# A nanobody against a bacterial anti-sigma factor antagonist

The target is a bacterial anti-sigma factor antagonist, or possibly one domain of it. The site combines exposed loops with a largely hydrophobic patch on neighbouring helices.

Target sequence: MRPIVRVEGNVGTMMLIGQFDFNLHKDFRQASQELLDNAAVQEIRVDFDQVPFLDSSALGMLLLLKERAASQKKSMVLVNCHEAVLQVFEIACFNKMFTIRPAG

Starting nanobody: EVQLLESGGGEVQPGGSLRLSCAASGFTVSKAEMSWYRQAPGKQREWVSTIYKSGRTLYAESVKGRFTISRDNAKNTLYLQMSSLRAEDTAVYYCAKANSLYSIDIDDFFSWGQGTLVTVKP

Backbone model:
Amino acid sequence: MRPIVRVEGNVGTMMLIGQFDFNLHKDFRQASQELLDNAAVQEIRVDFDQVPFLDSSALGMLLLLKERAASQKKSMVLVNCHEAVLQVFEIACFNKMFTIRPAG
Amino acid sequence: EVQLLESGGGEVQPGGSLRLSCAASGFTVSKAEMSWYRQAPGKQREWVSTIYKSGRTLYAESVKGRFTISRDNAKNTLYLQMSSLRAEDTAVYYCAKANSLYSIDIDDFFSWGQGTLVTVKP
């Protein structure tokens, strides 16, 4: 399912829906580019509220977005992370590279 | 040892209903993130629904409003109630338990059942 992009003030949010894996690659790249191209956006939030699981290809996509955001002096936060998603981030040591906010 | 055994599949007419069961052993279903996936012939495995430890549920857009995931903690069993079935719901349905240990490859991250076939006649 295609991510939903919303911009409020200086915060751009990409809401992911469903399993985050290679099948989402094109849509994730398009949503990422939309947020990167928006000059008002200074913080990119990736919202995992409706994401039950993600794999190594998804981790790579997040790392690339982080690099692209940093080159434009935009920050990145991973929000509303649940159970399996938090465990994947722990396995990948993403807590050392990203600001991660658990759900609830 | 974690074991998952699906049942309840079969043939059904369009618009019909089926209830899938996944009997679990080696862990408590209420203490794990549990999911249903499906795989139609010649297609990639597709996420269907998840129930979290908290009881919160998520559904793929293609099944939302028609399928209900639930669990019975006394029977240690996960369910998928399917209604308003369509030809595109024809697939082998798999029960999956999230592990938390060593790999982010979906085949290793989850423990999988062997599947139960659901066929919706054209």

All structures and effects on binding described here are predicted by a model, and none is an experimental result. Numbering runs sequentially along each chain and follows no antibody scheme.

Initially, the nanobody's CDR2 lies across target residues D49 to P52, H82 and E83. CDR3 covers the target's F53 and helical residues including V88 and I91. CDR1 meets target A84, and the framework rests against target G18, Q19 and P52. Each round mutates the reference, meaning the best nanobody so far.

## CDR2 and the middle of CDR3

Round 1 combines K53R, R56K and L58I. In the reference, K53 contacts target E83, L58 lies on target Q50 and P52, and R56 forms a salt bridge to target D49 and hydrogen bonds to its backbone and to H82. The variant is expected to be a stronger binder, and all three mutations carry forward. R53 adds a salt bridge to target E83, K56 keeps the one to D49, and I58 packs as leucine did. The added charge pair may help, but its contribution is not isolated.

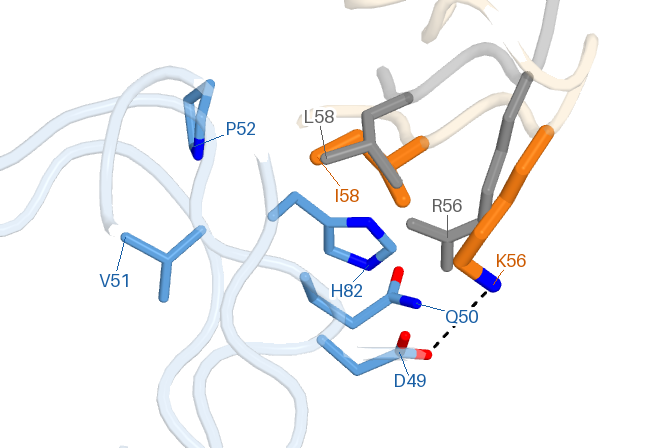
L58I and R56K near target D49, Q50, P52 and H82, with old side chains gray, new ones orange and target residues blue. These views use one predicted model apiece and draw its polar contacts as dashes; only those that persist from model to model count as bonds in the text.

Round 2 makes I104P in CDR3, where isoleucine rests against target S56, V88 and I91. This is expected to reduce affinity sharply. Proline only grazes target F53, D55 and S56, and the binder's F109 loses target Q87 and V88, although its Y102 picks up V88. Proline probably both removes hydrophobic bulk and distorts the loop.

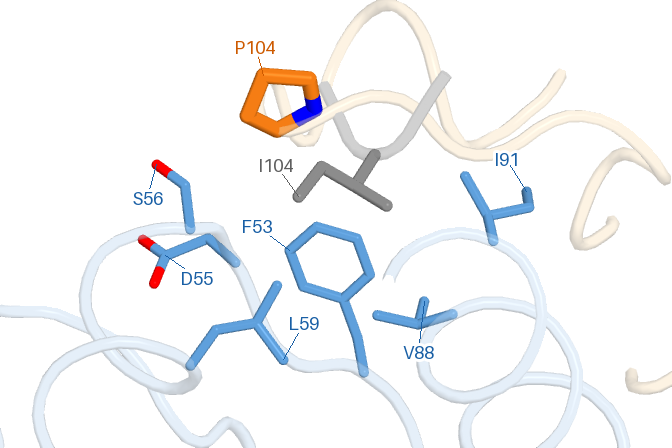
I104P among target F53, S56, V88 and I91.

In round 3, K56N replaces the lysine that pairs with target D49 and leans on H82. A weaker binder is expected. Asparagine makes no lasting contact, presumably because it is neutral and too short to reach the aspartate.

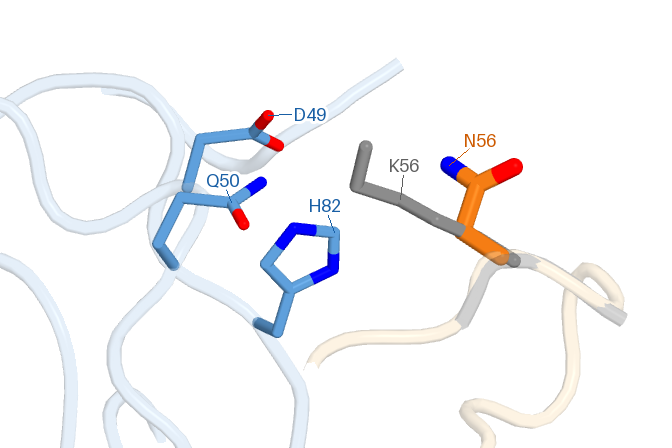
K56N beside target D49, Q50 and H82.

Round 4 tries S100P, at a CDR3 serine that just brushes target Q87. The mutation is expected to reduce affinity. Proline touches Q87 just as lightly, so the contacts offer no explanation; the cost may lie in loop conformation.

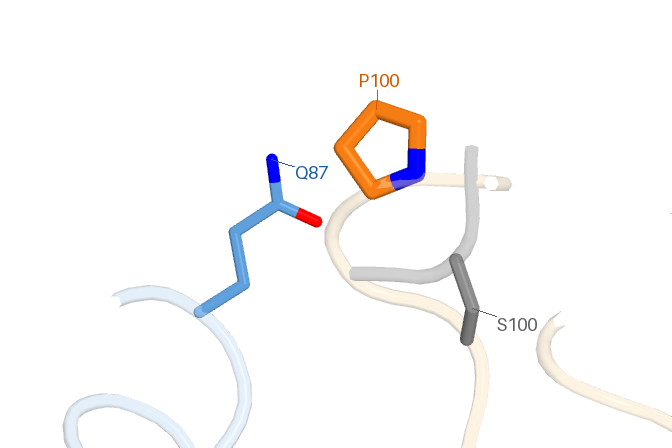
S100P with target Q87.

Round 5 joins S100P and I104P with F109N. S100 sits near target Q87, I104 on the helical patch, and F109 against target F53, A84, Q87 and V88. The result is expected to be a far weaker binder. It cannot be placed reliably on the target, so its contacts are unknown. Both prolines are unfavourable alone, which leaves the share due to F109N uncertain.

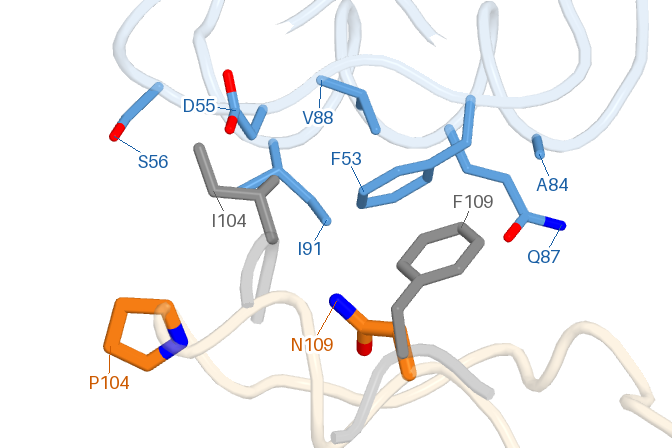
I104P and F109N overlaid on the reference pose, near target F53, A84, V88 and I91.

Round 6 makes Y52F in CDR2, where tyrosine lies against target H82 and hydrogen bonds to the backbone of target V51. Removing the hydroxyl is expected to enhance affinity, and this variant becomes the reference. Phenylalanine keeps the H82 contact. The ring seems to be the useful part, and the hydrogen bond may not repay the cost of stripping water from the hydroxyl.

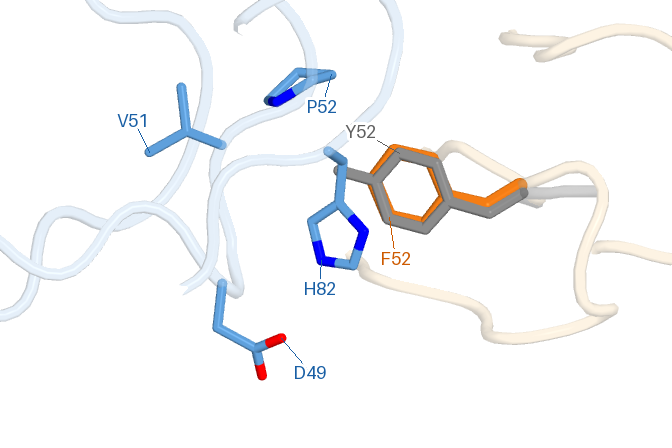
Y52F next to target V51, P52 and H82.

## Around the target's P52 and F53

Round 7 introduces I106M, at a CDR3 residue resting on target F53. Affinity is expected to stay about the same, and the reference keeps isoleucine. Methionine covers the same ring, suggesting some latitude in hydrophobic shape here.

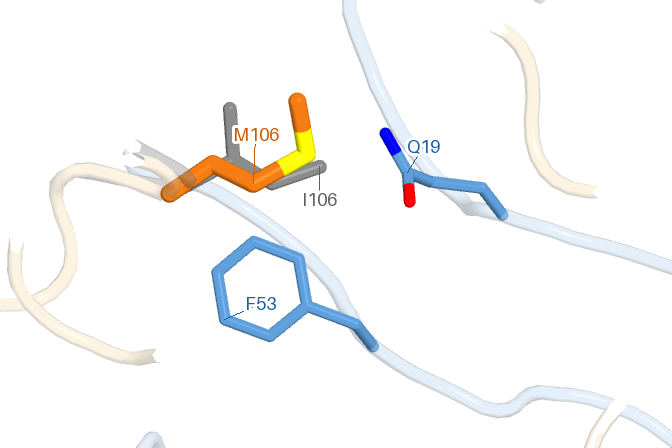
I106M with target Q19 and F53.

Round 8 combines S100P, I104P and I106L, whose original side chains respectively skim target Q87, cover the helical patch and meet target F53. Together they are expected to reduce affinity greatly. No dependable bound arrangement emerges. The prolines could account for that, so we learn little about L106.

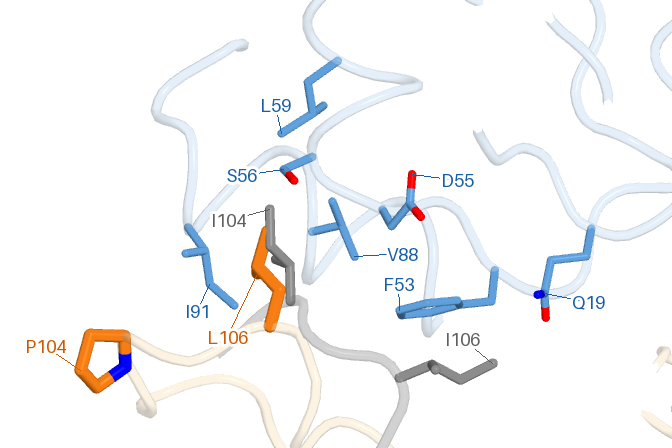
I104P and I106L overlaid on the reference pose, near target F53, S56, V88 and I91.

In round 9, I58L restores the starting residue where isoleucine contacts target Q50 and P52. The variant is expected to bind about equally well, so I58 stays. Leucine has the same partners, and the binder's I104 gains target L59. Either isomer appears adequate, which suggests that the gain in round 1 comes from the other mutations.

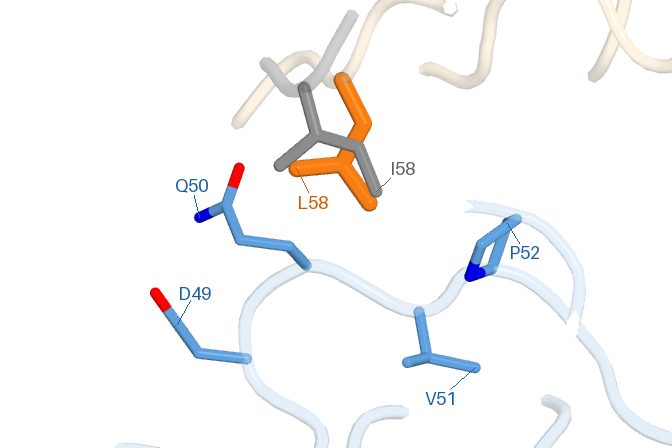
I58L over target D49, Q50, V51 and P52.

Round 10 brings together F52Y, I58L and S100P. Beforehand, F52 meets target H82, I58 meets target Q50 and P52, and S100 hardly reaches target Q87. A much weaker binder is expected. Y52 adds contact with target E83 and the binder's E33 with target A84, but L58 and the binder's T50 both lose target P52. Tyrosine and proline are each less favoured separately, and their costs may compound.

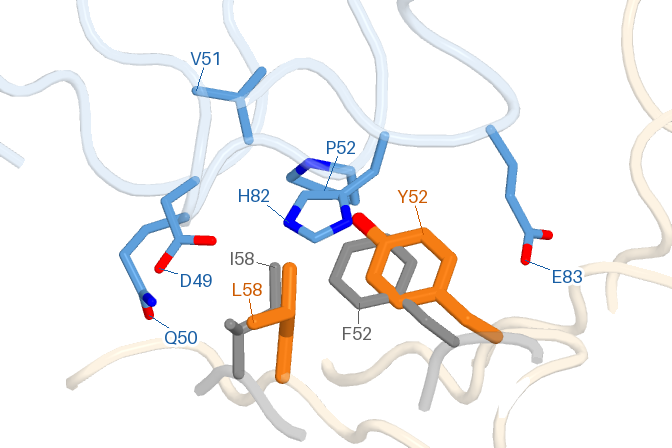
F52Y and I58L near target Q50, P52, H82 and E83.

## CDR1 and CDR3 along the helices

Round 11 tests S103T, at a CDR3 serine in marginal contact with target I91. Expected affinity is essentially unchanged, and serine is retained. Threonine is equally peripheral, so its extra methyl probably finds nothing to pack against.

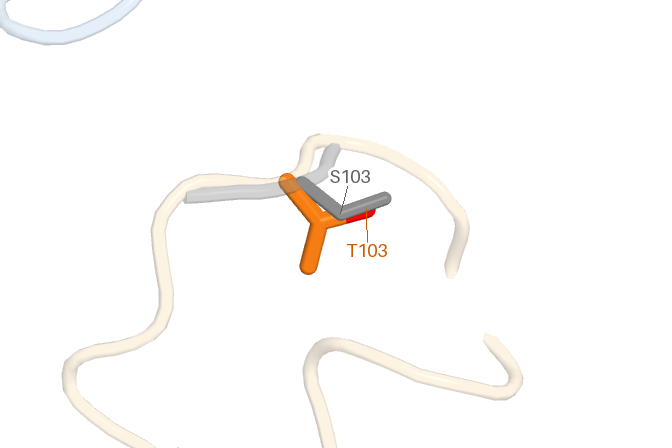
S103T, with no target residue near enough to draw.

Round 12 makes S100L, again at the serine on the edge of target Q87. This variant is expected to be a weaker binder. Leucine gains no real contact despite its size. Since proline also fares poorly, the loop may prefer a small polar residue here.

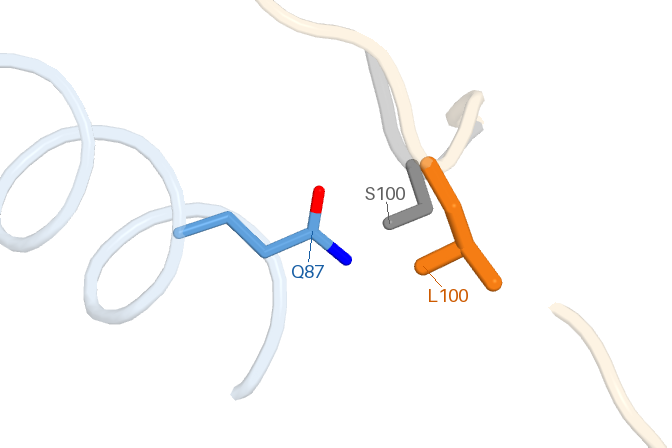
S100L with target Q87.

Round 13 puts E33H into CDR1. The glutamate hydrogen bonds to the backbone of target A84 while sitting near the like charge of target E83. The mutation is expected to reduce affinity substantially. Histidine contacts target A84 and hydrogen bonds to Q87, but the nanobody shifts. Its I106 gains target D55, while K56 loses the salt bridge to target D49, R53 its packing against E83, and Q44 its hydrogen bond to N23. Glutamate's backbone bond may position the binder well enough to outweigh the repulsion.

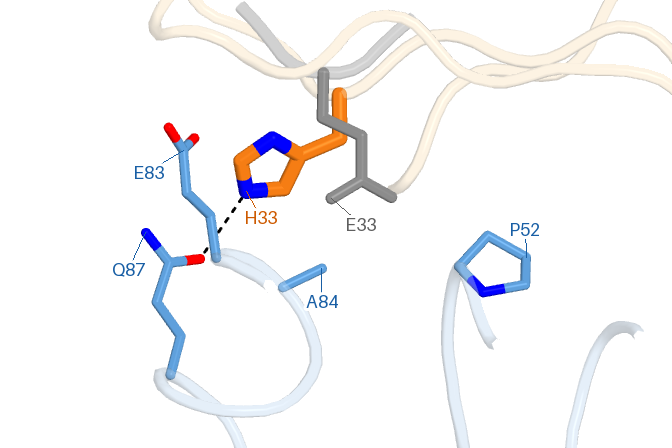
E33H among target P52, E83, A84 and Q87.

In round 14, I104L moves the branch point of the side chain covering target S56, V88 and I91. That is expected to reduce affinity. Leucine keeps target S56 and V88 but trades I91 for D55 and L59, and the binder's E33 loses its bond to target A84. Shape therefore seems to matter here as well as hydrophobicity.

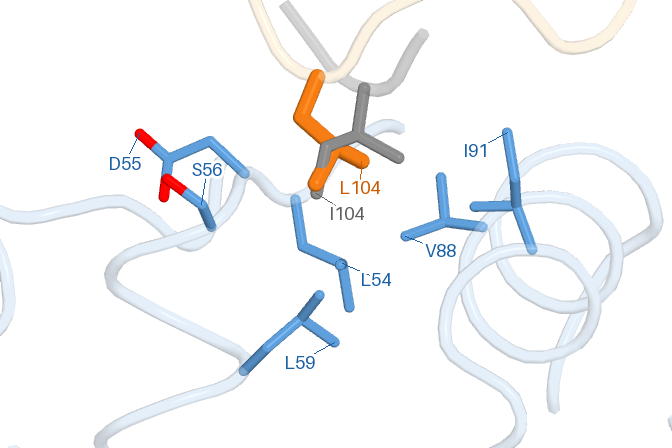
I104L among target D55, S56, L59, V88 and I91.

Round 15 makes F109V, replacing the ring that spans target F53, A84, Q87 and V88. The variant is expected to be a far weaker binder. The model finds no convincing placement for it. Valine is probably too small to bridge the target's loop and helix as phenylalanine does.

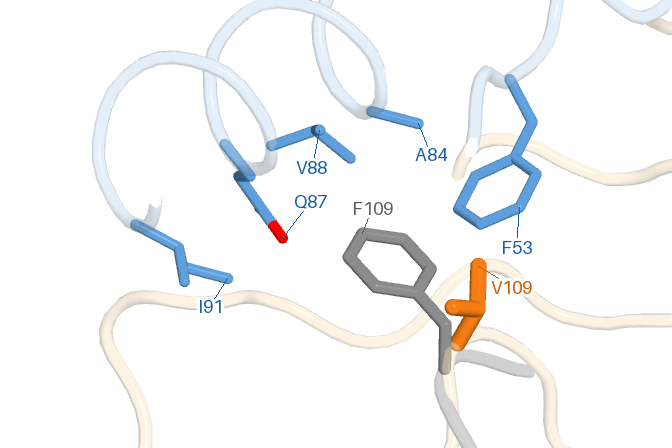
F109V overlaid on the reference pose, near target F53, A84, Q87 and V88.

## The base of CDR3 and the edge of CDR2

Round 16 tries N99S, at an asparagine that only skims target Q87. The mutation is expected to enhance affinity and joins the reference. Serine is just as peripheral. Elsewhere, the binder's E33 gains packing against target A84, K56 moves its packing from target H82 to D49, and Q44 loses its hydrogen bond to target N23. Direct contacts do not explain the gain; a smaller residue may let CDR3 settle better.

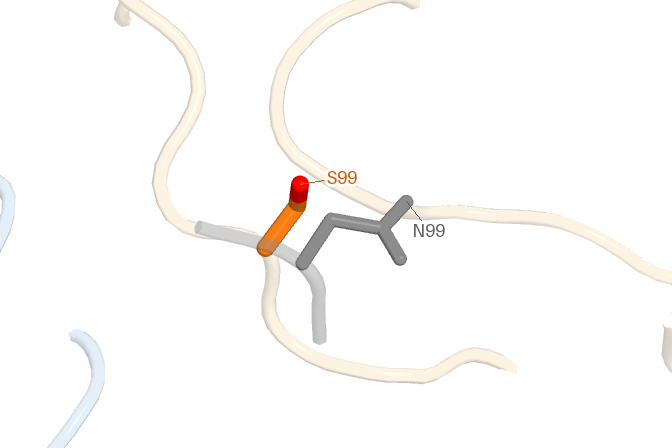
N99S, with no target residue close enough to show.

In round 17, K56R restores arginine where lysine both lies against target D49 and pairs with its charge. A weaker binder is expected. Arginine keeps the salt bridge but loses the packing, while the binder's F52 gains target E83. Taken with K56N, this suggests that the position needs positive charge and that lysine fits better.

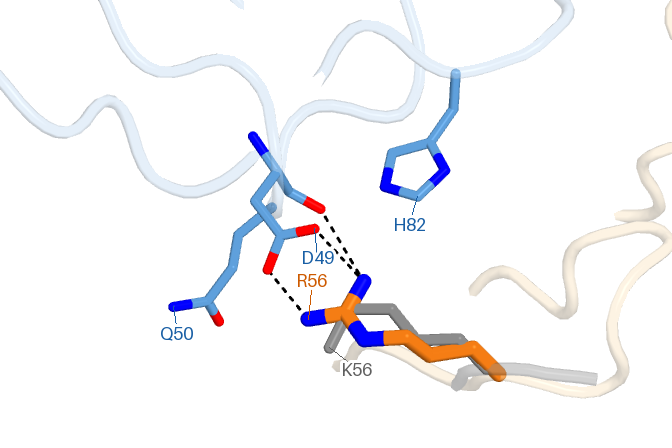
K56R beside target D49, Q50 and H82.

Round 18 makes A98F at the base of CDR3, where alanine scarcely reaches target A84. This is expected to reduce affinity severely. The ring contacts target A84 and Q87, but the binder's E33, Y37 and K56 lose their packing against target A84, Q19 and D49, respectively. The added bulk probably wedges the surfaces apart.

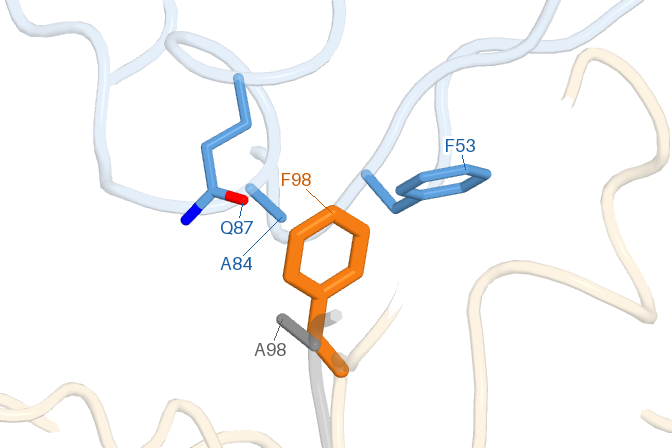
A98F near target F53, A84 and Q87.

## The whole interface

The best design is the round 16 variant, carrying Y52F, K53R, R56K, L58I and N99S. It is expected to be a much stronger binder than the starting nanobody, and its interface is modelled with confidence.

Final sequence: EVQLLESGGGEVQPGGSLRLSCAASGFTVSKAEMSWYRQAPGKQREWVSTIFRSGKTIYAESVKGRFTISRDNAKNTLYLQMSSLRAEDTAVYYCAKASSLYSIDIDDFFSWGQGTLVTVKP

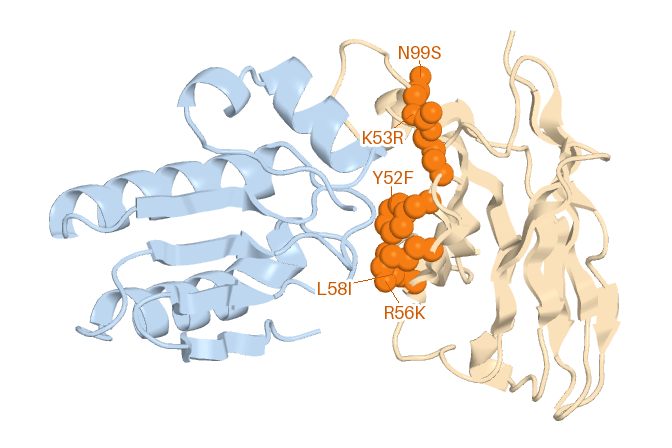
The final complex, with the target pale blue, the binder pale orange and side chains that differ from the start as orange spheres.

The predictions favour a hydrophobic CDR3 over the target's F53, V88 and I91, with the binder's F109 supplying a large ring and I104 a β-branched side chain. Binder position 106 accepts isoleucine or methionine. The binder's F110, Y37 and W47 also contact the target, but are untested.

In CDR2, they favour phenylalanine at 52 against target P52 and H82, lysine at 56 against target D49, and isoleucine or leucine at 58. The binder's R53 contacts target E83, though it is never tested alone and its salt bridge is absent from the final model. In CDR1, E33 is favoured over histidine despite the nearby target acid.

At the base of CDR3, the predictions prefer small residues: alanine at 98 and serine at 99 and 100. They argue against bulk at 98 or 100, proline at 100 or 104, loss of the charge at 56, and a smaller side chain at 109.